The target is the bacterial phosphocarrier protein HPr.

Target sequence: MQQNTVRIQSEVGLHARPAAQFVKLARQFNSKISVACNGKKVDAKSLVRVLSVGAGKDAEIEITAEGDDEQKAIAALAELIQNNFVEQ

Starting minibinder sequence: SLRGVLRKVMALVHAPAHKAISMLKEIISAGKKAHRRESGRDRRVLASLIMIAKLLLSELQNATPQEFDGHVAEIDKALREFVEEVRNN

Co-folded model of the target and the binder:
């Protein structure tokens, strides 16, 4: 199990577009991935549930990954957030 | 066009919940057609919308009957906010 706490730098928080990028990346890994914020812990591979945590700007979220690729999953997701969801 | 696709998004937001799956499929189809024709900002916005719509469609197709209406409500909120952001930029 790997855990990392990262801060949302997006001016609007983890809303539809950043959340979709996060979920799309999370789905590329086999690990079970969770996001915790505001007292909620949800499946990181569900866009609806990720949106429901209500992570605003400067919110700290805790990412948990459990599986064969947990270290890669945590590194990739933390990097996406630290790079402020750089667009494609 | 981006305007035409956004109109379909707002139609979904105002539609009954049971129409959401079919309307998401229409948005994805129309979005892909428009994406081929557009460039610059509009093309990037359409790409984001297609990505979002595909994820939301997957969520609804896998939802239990008990969670379906709640999911549609969250989807309506997210899509309304997306359209507002696009229109303000």
């Amino acid at each position: 199990m790997q855990q990392n706490t990262v801060r949302i730098q997006s001016e609007v928080g983890l809303h539809a577009r950043p959340a979709a990028q996060f979920v799309k990346l999370a789905r590329q890994f086999n690990s079970k991935i969770s996001v915790a914020c505001n007292g909620k812990k949800v499946d990181a591979k569900s866009l609806v549930r990720v949106l429901s945590v209500g992570a605003g700007k400067d919110a700290e979220i805790e990412i948990t990954a459990e599986g064969d690729d947990e270290q890669k999953a945590i590194a990739a997701l933390a990097e996406l957030i630290q790079n402020n969801f750089v667009e494609q | 066009s981006l305007r035409g696709v956004l109109r379909k998004v707002m139609a979904l937001v105002h539609a009954p919940a049971h129409k959401a799956i079919s309307m998401l499929k229409e948005i994805i189809s129309a979005g892909k057609k428009a994406h081929r024709r557009e460039s610059g900002r509009d093309r990037r916005v359409l790409a984001s919308l297609i990505m979002i719509a595909k994820l939301l469609l997957s969520e609804l197709q896998n939802a239990t009957p008990q969670e379906f209406d709640g999911h549609v409500a969250e989807i309506d909120k997210a899509l309304r906010e997306f359209v507002e952001e696009v229109r303000n930029n």

Every structure here is a prediction, and every binding outcome is inferred from those structures rather than measured.

## Step 1: E59→L and E74→N

With E59→L in helix 3 and E74→N in helix 4, the variant is expected to be a much weaker binder than the start, which remains the working design. Binder E59 forms a salt bridge with target R27, hydrogen bonds to target S46 and the backbone of L47, and rests against S46 and V48. Binder E74 also lies against V48. After the substitutions, the binder cannot be placed reliably on HPr. A leucine side chain can make none of E59's polar contacts, which is a plausible cause, but this step cannot separate the two changes.

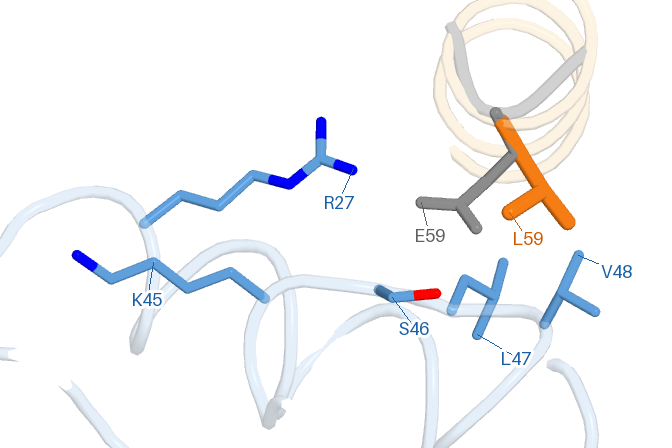
E59→L laid onto the earlier design's pose, with the old side chain in gray, the new one in orange and target R27, S46, L47 and V48 in blue. Here and below, any dashes link polar atoms that lie close in one sampled model; a bond that most other predictions lack is treated as absent in the text.

## Step 2: L55→K

L55→K, in helix 3, comes out far behind in the prediction and is dropped. Binder L55 sits among target A20, V23, R27 and L47, a largely nonpolar patch, whereas the lysine variant has no dependable binding geometry. Lysine would probably have to shed water from its charged tip to fit there, while bringing a positive charge close to that of R27.

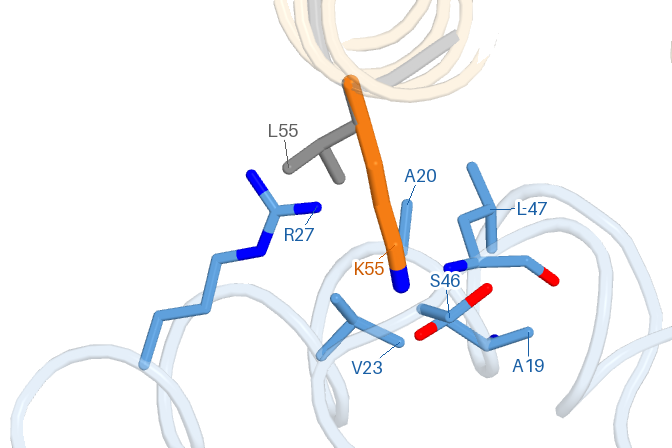
L55→K overlaid on the earlier pose, among target A20, V23, R27 and L47.

## Step 3: H18→S

The helix 2 substitution H18→S is about level with the working design by the score. Neither histidine nor serine keeps a consistent contact with HPr, so there appears to be little at the interface to gain or lose. The binder keeps H18.

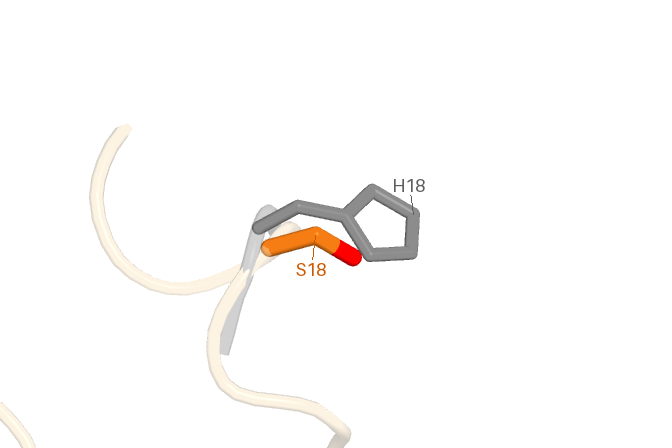
H18→S in close-up, with no target residue near enough to be drawn.

## Step 4: E59→I

On its own, E59→I is far inferior by the score, and the glutamate stays. The prediction no longer settles on a bound arrangement. Isoleucine offers hydrocarbon for packing, but its side chain cannot accept hydrogen bonds from target S46 or the L47 backbone. Covering polar groups without giving them a partner is generally costly, and that is the likely problem here.

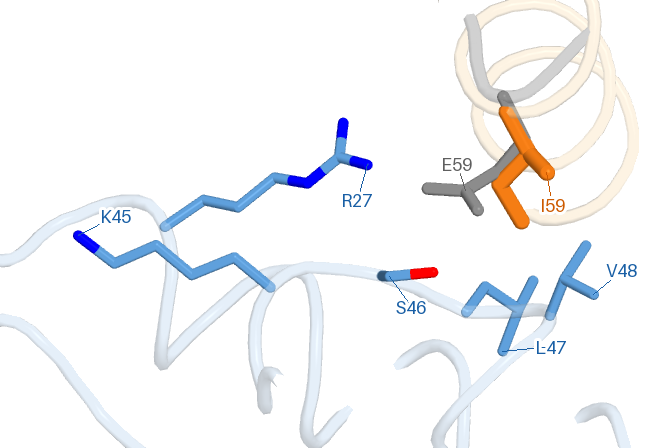
E59→I placed on the earlier pose, beside target R27, S46, L47 and V48.

## Step 5: M51→L and L56→F

Together, M51→L and L56→F in helix 3 come out ahead in the prediction, and both enter the working design. Binder L51 lies against target A20 and K24, just as methionine did. At binder position 56, leucine touched only target L47, while phenylalanine reaches target L47, V48 and L51. In helix 4, binder F82 also gains a contact with target R17.

The broad ring plausibly covers more of a hydrophobic surface, shielding it from water. Because the substitutions arrive together, however, the gain belongs to the pair.

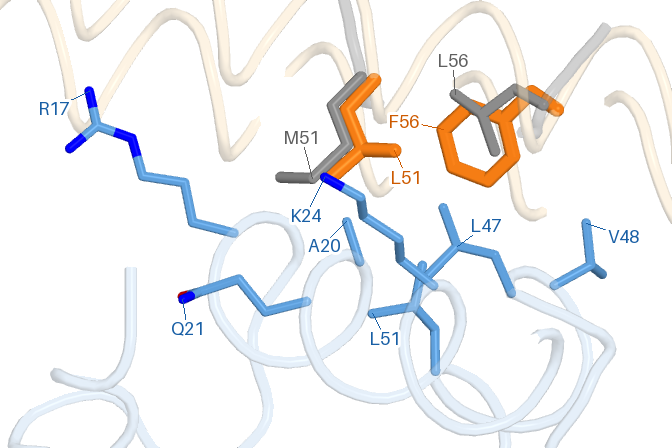
M51→L and L56→F, shown with target R17, A20, K24, L47, V48 and L51.

## Step 6: A78→W

A variant carrying A78→W in helix 4 is expected to be a far weaker binder, so alanine is retained. Binder A78 only grazes target A16 and L51. Tryptophan makes fuller contact, with target H15 and L51, but binder I52 and F82 both lose their packing against target R17. The bulky ring may be wedging that part of the interface open. Contacts gained at one position have to be weighed against those lost around it.

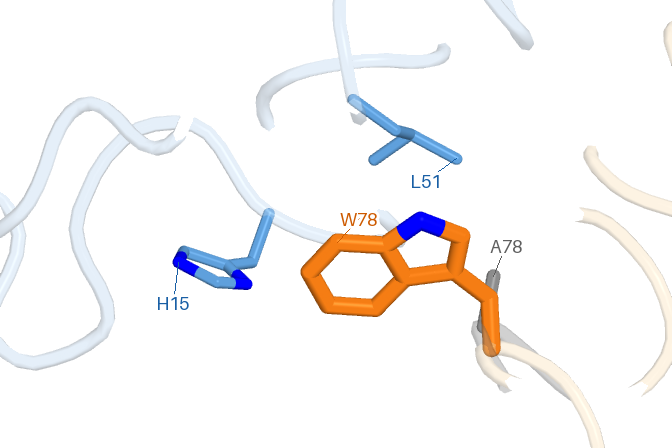
A78→W next to target H15 and L51.

## Step 7: L55→Y

By the score, L55→Y is greatly inferior to the working design and is set aside. Leucine's fit against target A20, V23, R27 and L47 gives way to an uncertain placement of the whole binder. Tyrosine is uncharged, but it is larger and more rigid than leucine and ends in a polar hydroxyl. Taken with the lysine result, this suggests a site suited to a compact, nonpolar side chain.

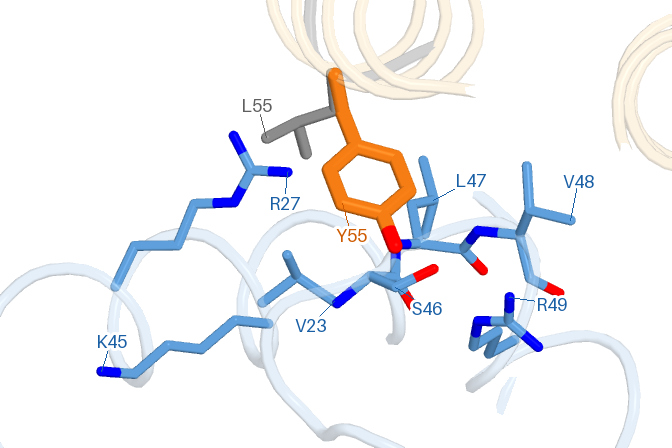
L55→Y superimposed on the earlier pose, near target V23, R27, S46 and L47.

## Step 8: S58→D

S58→D, in helix 3, is expected to give a stronger binder and is carried forward. Serine only brushed target R27, whereas aspartate forms a salt bridge with it. The gain probably comes from placing a negative charge where the helix already passes close to a positive one. Target R27 now has acidic partners in both binder D58 and E59.

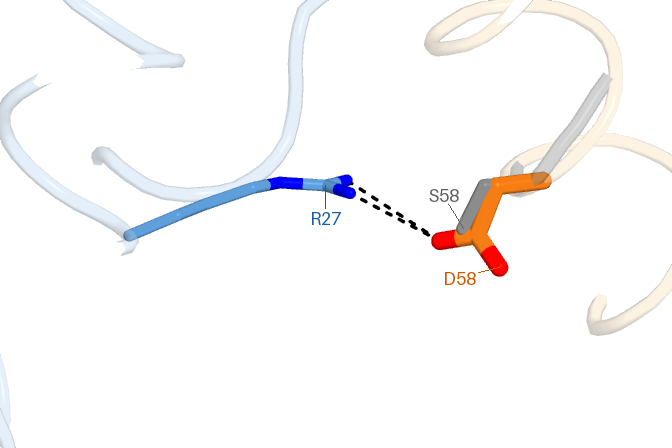
S58→D alongside target R27.

## Step 9: E59→L

Made alone on the updated working design, E59→L falls far behind in the prediction and is not kept. No trustworthy complex emerges to replace the one in which glutamate engages target R27, S46, L47 and V48. Unlike step 1, this isolates the leucine. Even with binder D58 available to pair with R27, a nonpolar residue fares badly, which points to the hydrogen bonds at target S46 and L47 as the likely need.

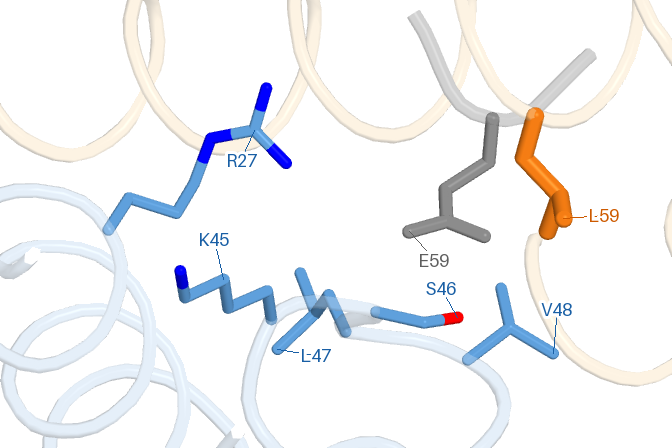
E59→L with target R27, K45, S46, L47 and V48.

## Step 10: D58→Q and A78→L

The combination of D58→Q and A78→L is expected to be a much weaker binder, leaving the working design unchanged. Its position on HPr is too uncertain for new contacts to be read. Neutral glutamine cannot reproduce the salt bridge to target R27, and leucine adds bulk where alanine just skims target A16 and L51. Crowding would agree with the tryptophan result, but either substitution, or both, could be responsible.

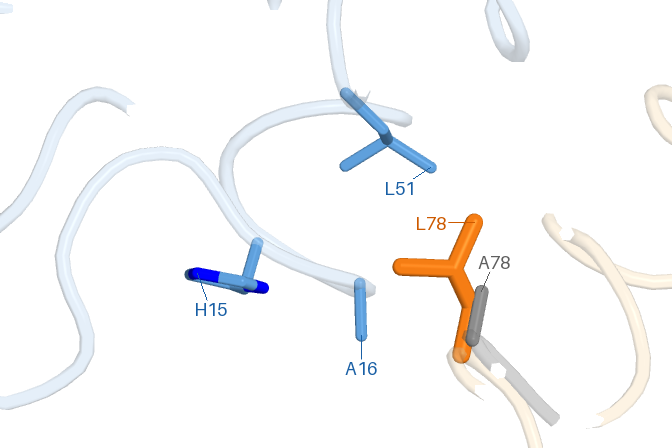
A78→L near target H15, A16 and L51.

## Step 11: F56→R

F56→R puts the variant far behind in the prediction, and phenylalanine stays. The ring of binder F56 covers target L47, V48 and L51, while the arginine variant finds no convincing way to dock. Those hydrocarbon side chains offer nothing to compensate a buried charge, so arginine probably loses good packing and pays for leaving water as well.

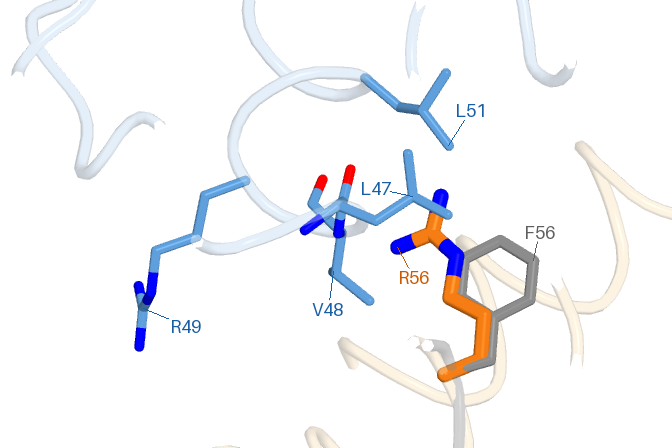
F56→R mapped onto the earlier pose, facing target L47, V48, R49 and L51.

## Step 12: E59→D

E59→D is far superior by the score and joins the working design. Aspartate keeps the carboxylate on a side chain one methylene group shorter. It gives up the salt bridge to target R27 but preserves the hydrogen bonds to target S46 and the L47 backbone, along with the packing against S46 and V48. It also adds a hydrogen bond to the backbone of target V48.

L47 and V48 begin a target helix, where backbone NH groups typically lack partners within the helix and welcome a negative charge. The shorter acid seems to meet them with better geometry. Losing the salt bridge may cost little because binder D58 still pairs with R27.

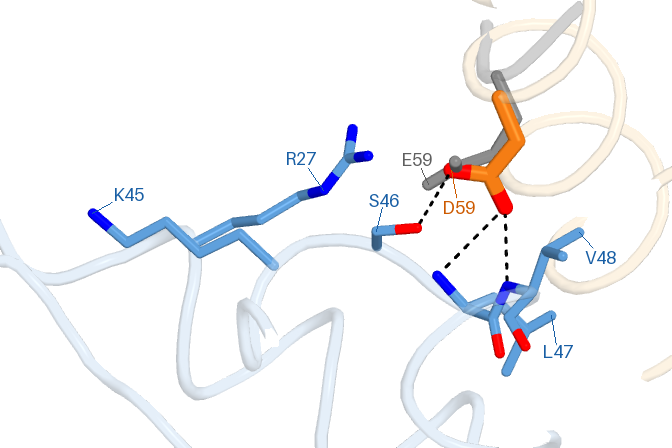
E59→D beside target R27, S46, L47 and V48.

## Step 13: F56→Y

With F56→Y, the design is expected to be a far weaker binder, so the substitution is discarded. Tyrosine touches the same target residues as phenylalanine: L47, V48 and L51. The losses appear elsewhere, as binder S48 and E85 no longer hydrogen bond to target R17 and H15, respectively, and binder E74 parts from target L51. Accommodating the added hydroxyl may shift the binder, though the local contacts alone do not explain so large a drop.

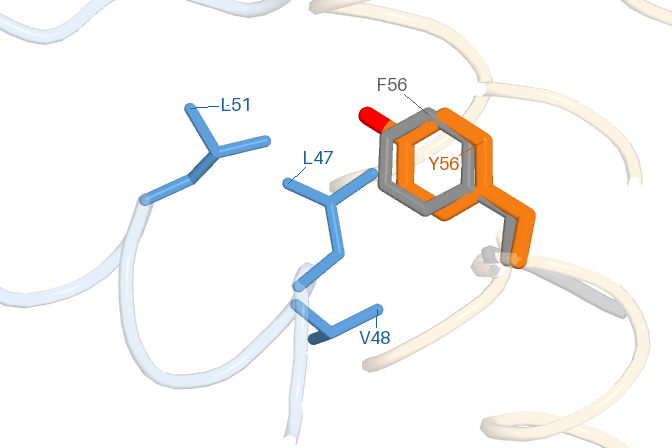
F56→Y against target L47, V48 and L51.

## Step 14: H71→F

In helix 4, H71→F comes out roughly even in the prediction. Histidine rests on target V48, and phenylalanine extends that contact to target R49, but binder E74 loses touch with target L51. The gain and loss may offset each other. The working design keeps H71.

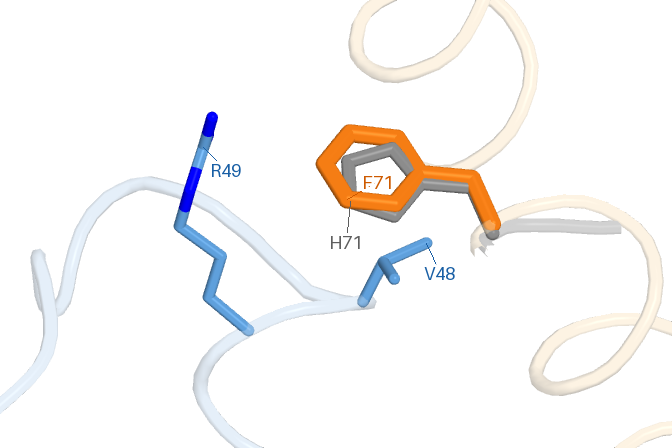
H71→F with target V48 and R49.

## Step 15: D59→R and A78→Q

Pairing D59→R with A78→Q gives a variant far inferior by the score, and neither is adopted. No reliable bound structure is predicted. Arginine is long, positive and a hydrogen bond donor, so it is poorly suited to replace an aspartate that accepts bonds from the backbone of target L47 and V48. Glutamine meanwhile enlarges the small binder residue beside target A16 and L51. Both are plausible liabilities, and their shares cannot be separated.

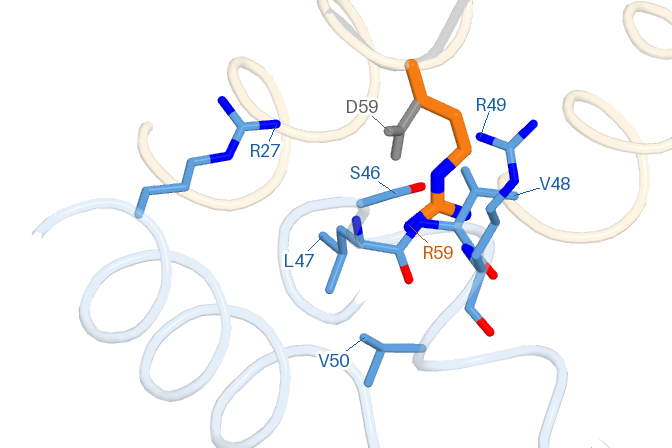
D59→R laid over the earlier pose, near target R27, S46, L47, V48 and R49.

## Step 16: L51→D

The binder substitution L51→D is expected to leave binding about as strong as before. Leucine lies against target A20 and K24. Aspartate loses A20 but keeps touching K24 and adds a salt bridge to it, while binder E74 loses its contact with the target's own L51. This looks like an even exchange of nonpolar packing for charge pairing. With no clear advantage to the acid, leucine remains.

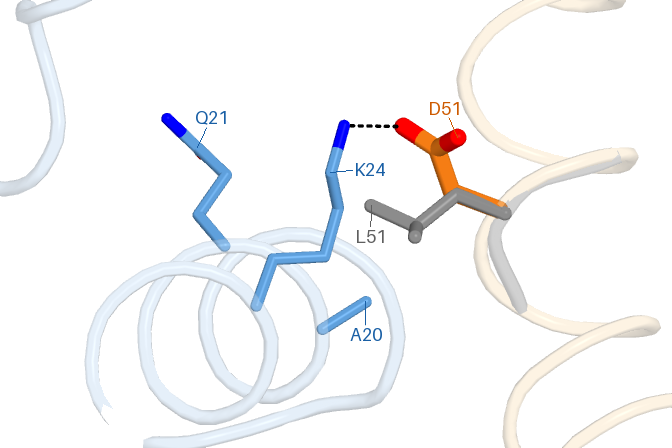
Binder L51→D beside target A20, Q21 and K24.

## Step 17: D59→E and F82→M

D59→E together with F82→M in helix 4 comes out far behind in the prediction, so the binder keeps D59 and F82. Glutamate regains the salt bridge to target R27 and holds on to target S46, but the backbone hydrogen bonds to L47 and V48 disappear. Methionine still touches target R17, as phenylalanine did, although binder S48 loses both its hydrogen bond and its packing there. Step 12 indicates that the return to glutamate could be enough to explain the drop, leaving methionine's effect unknown.

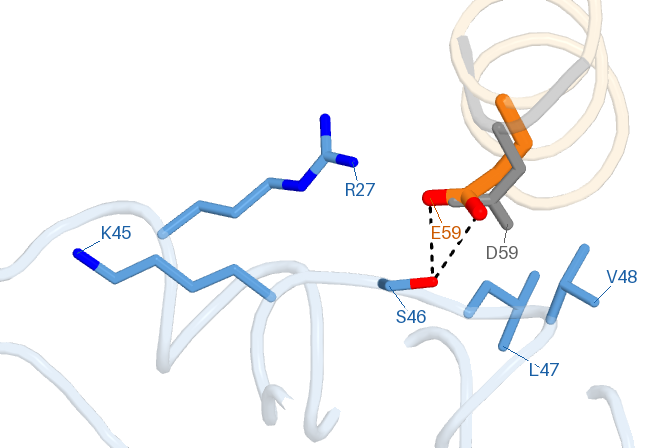
D59→E shown with target R27, S46, L47 and V48.

## Step 18: R44→Y and E74→N

A design with R44→Y in helix 3 and E74→N in helix 4 is expected to be a much weaker binder and is not taken forward. Binder R44 makes only glancing contact with target R17, while binder E74 lies along target V48, L51 and S52. The variant's placement is unresolved. Shorter asparagine might lose that packing, or tyrosine might fit poorly near R17. Neither this step nor step 1 tests E74→N alone, so the cause stays open.

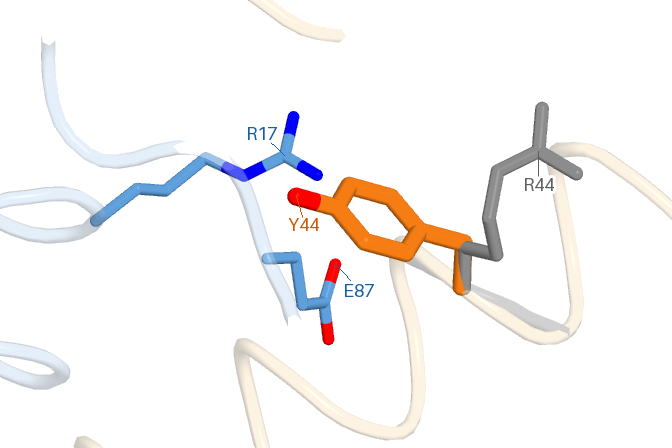
R44→Y overlaid on the earlier pose, with target R17 and E87.

## Step 19: R41→K

R41→K, in helix 3, is essentially tied with the working design by the score. The positive charge is conserved, and neither side chain has a lasting contact with HPr, which fits the lack of effect. The binder retains R41.

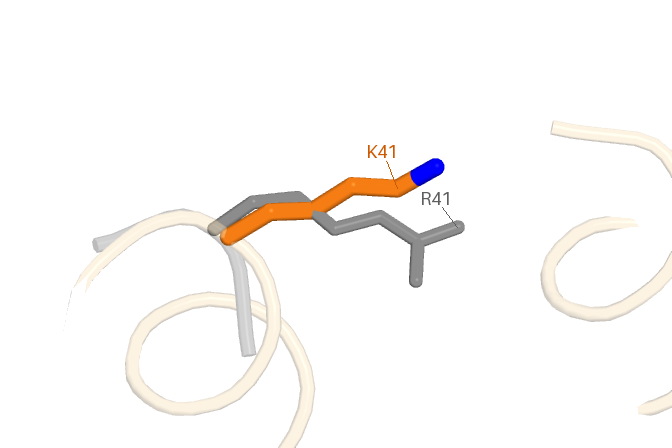
R41→K in close-up, with no target residue within drawing distance.

## What HPr wants from a binder

The best design overall is the working design from step 12, carrying M51→L, L56→F, S58→D and E59→D. It comes out far ahead of the start in the prediction, and its interface is modelled with confidence.

Final sequence: SLRGVLRKVMALVHAPAHKAISMLKEIISAGKKAHRRESGRDRRVLASLILIAKLFLDDLQNATPQEFDGHVAEIDKALREFVEEVRNN

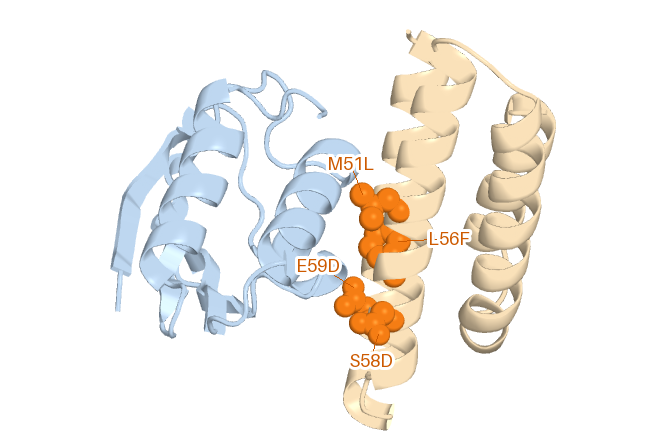
The whole final complex, with the target in pale blue, the binder in pale orange and the side chains that differ from the start as orange spheres.

The predictions favor a nonpolar center on binder helix 3. Leucine at 55 fits against target A20, V23, R27 and L47, and phenylalanine at 56 covers target L47, V48 and L51. Beside them, the predictions favor two short acids with different jobs: D58 pairs with target R27, while D59 hydrogen bonds to target S46 and the backbone of L47 and V48. Binder position 51 is more forgiving, accepting either leucine or aspartate next to target K24.

Around this center, binder S48, I52 and F82 meet target R17, and binder H71, E74 and I75 gather around target V48. Binder E67 pairs with target R49, and binder E85 hydrogen bonds to target H15. Most of these were not varied alone, so their individual importance is uncertain, though position 71 does about as well with phenylalanine.

The predictions disfavor lysine or tyrosine at binder position 55, arginine or tyrosine at 56, and nonpolar side chains at 59, where even glutamate trails aspartate by a wide margin. They also favor keeping position 78 small, although only tryptophan was tested there in isolation. Overall, they reward closely fitted hydrophobic side chains, flanked by carboxylates of the right length to reach the target's arginine and exposed backbone.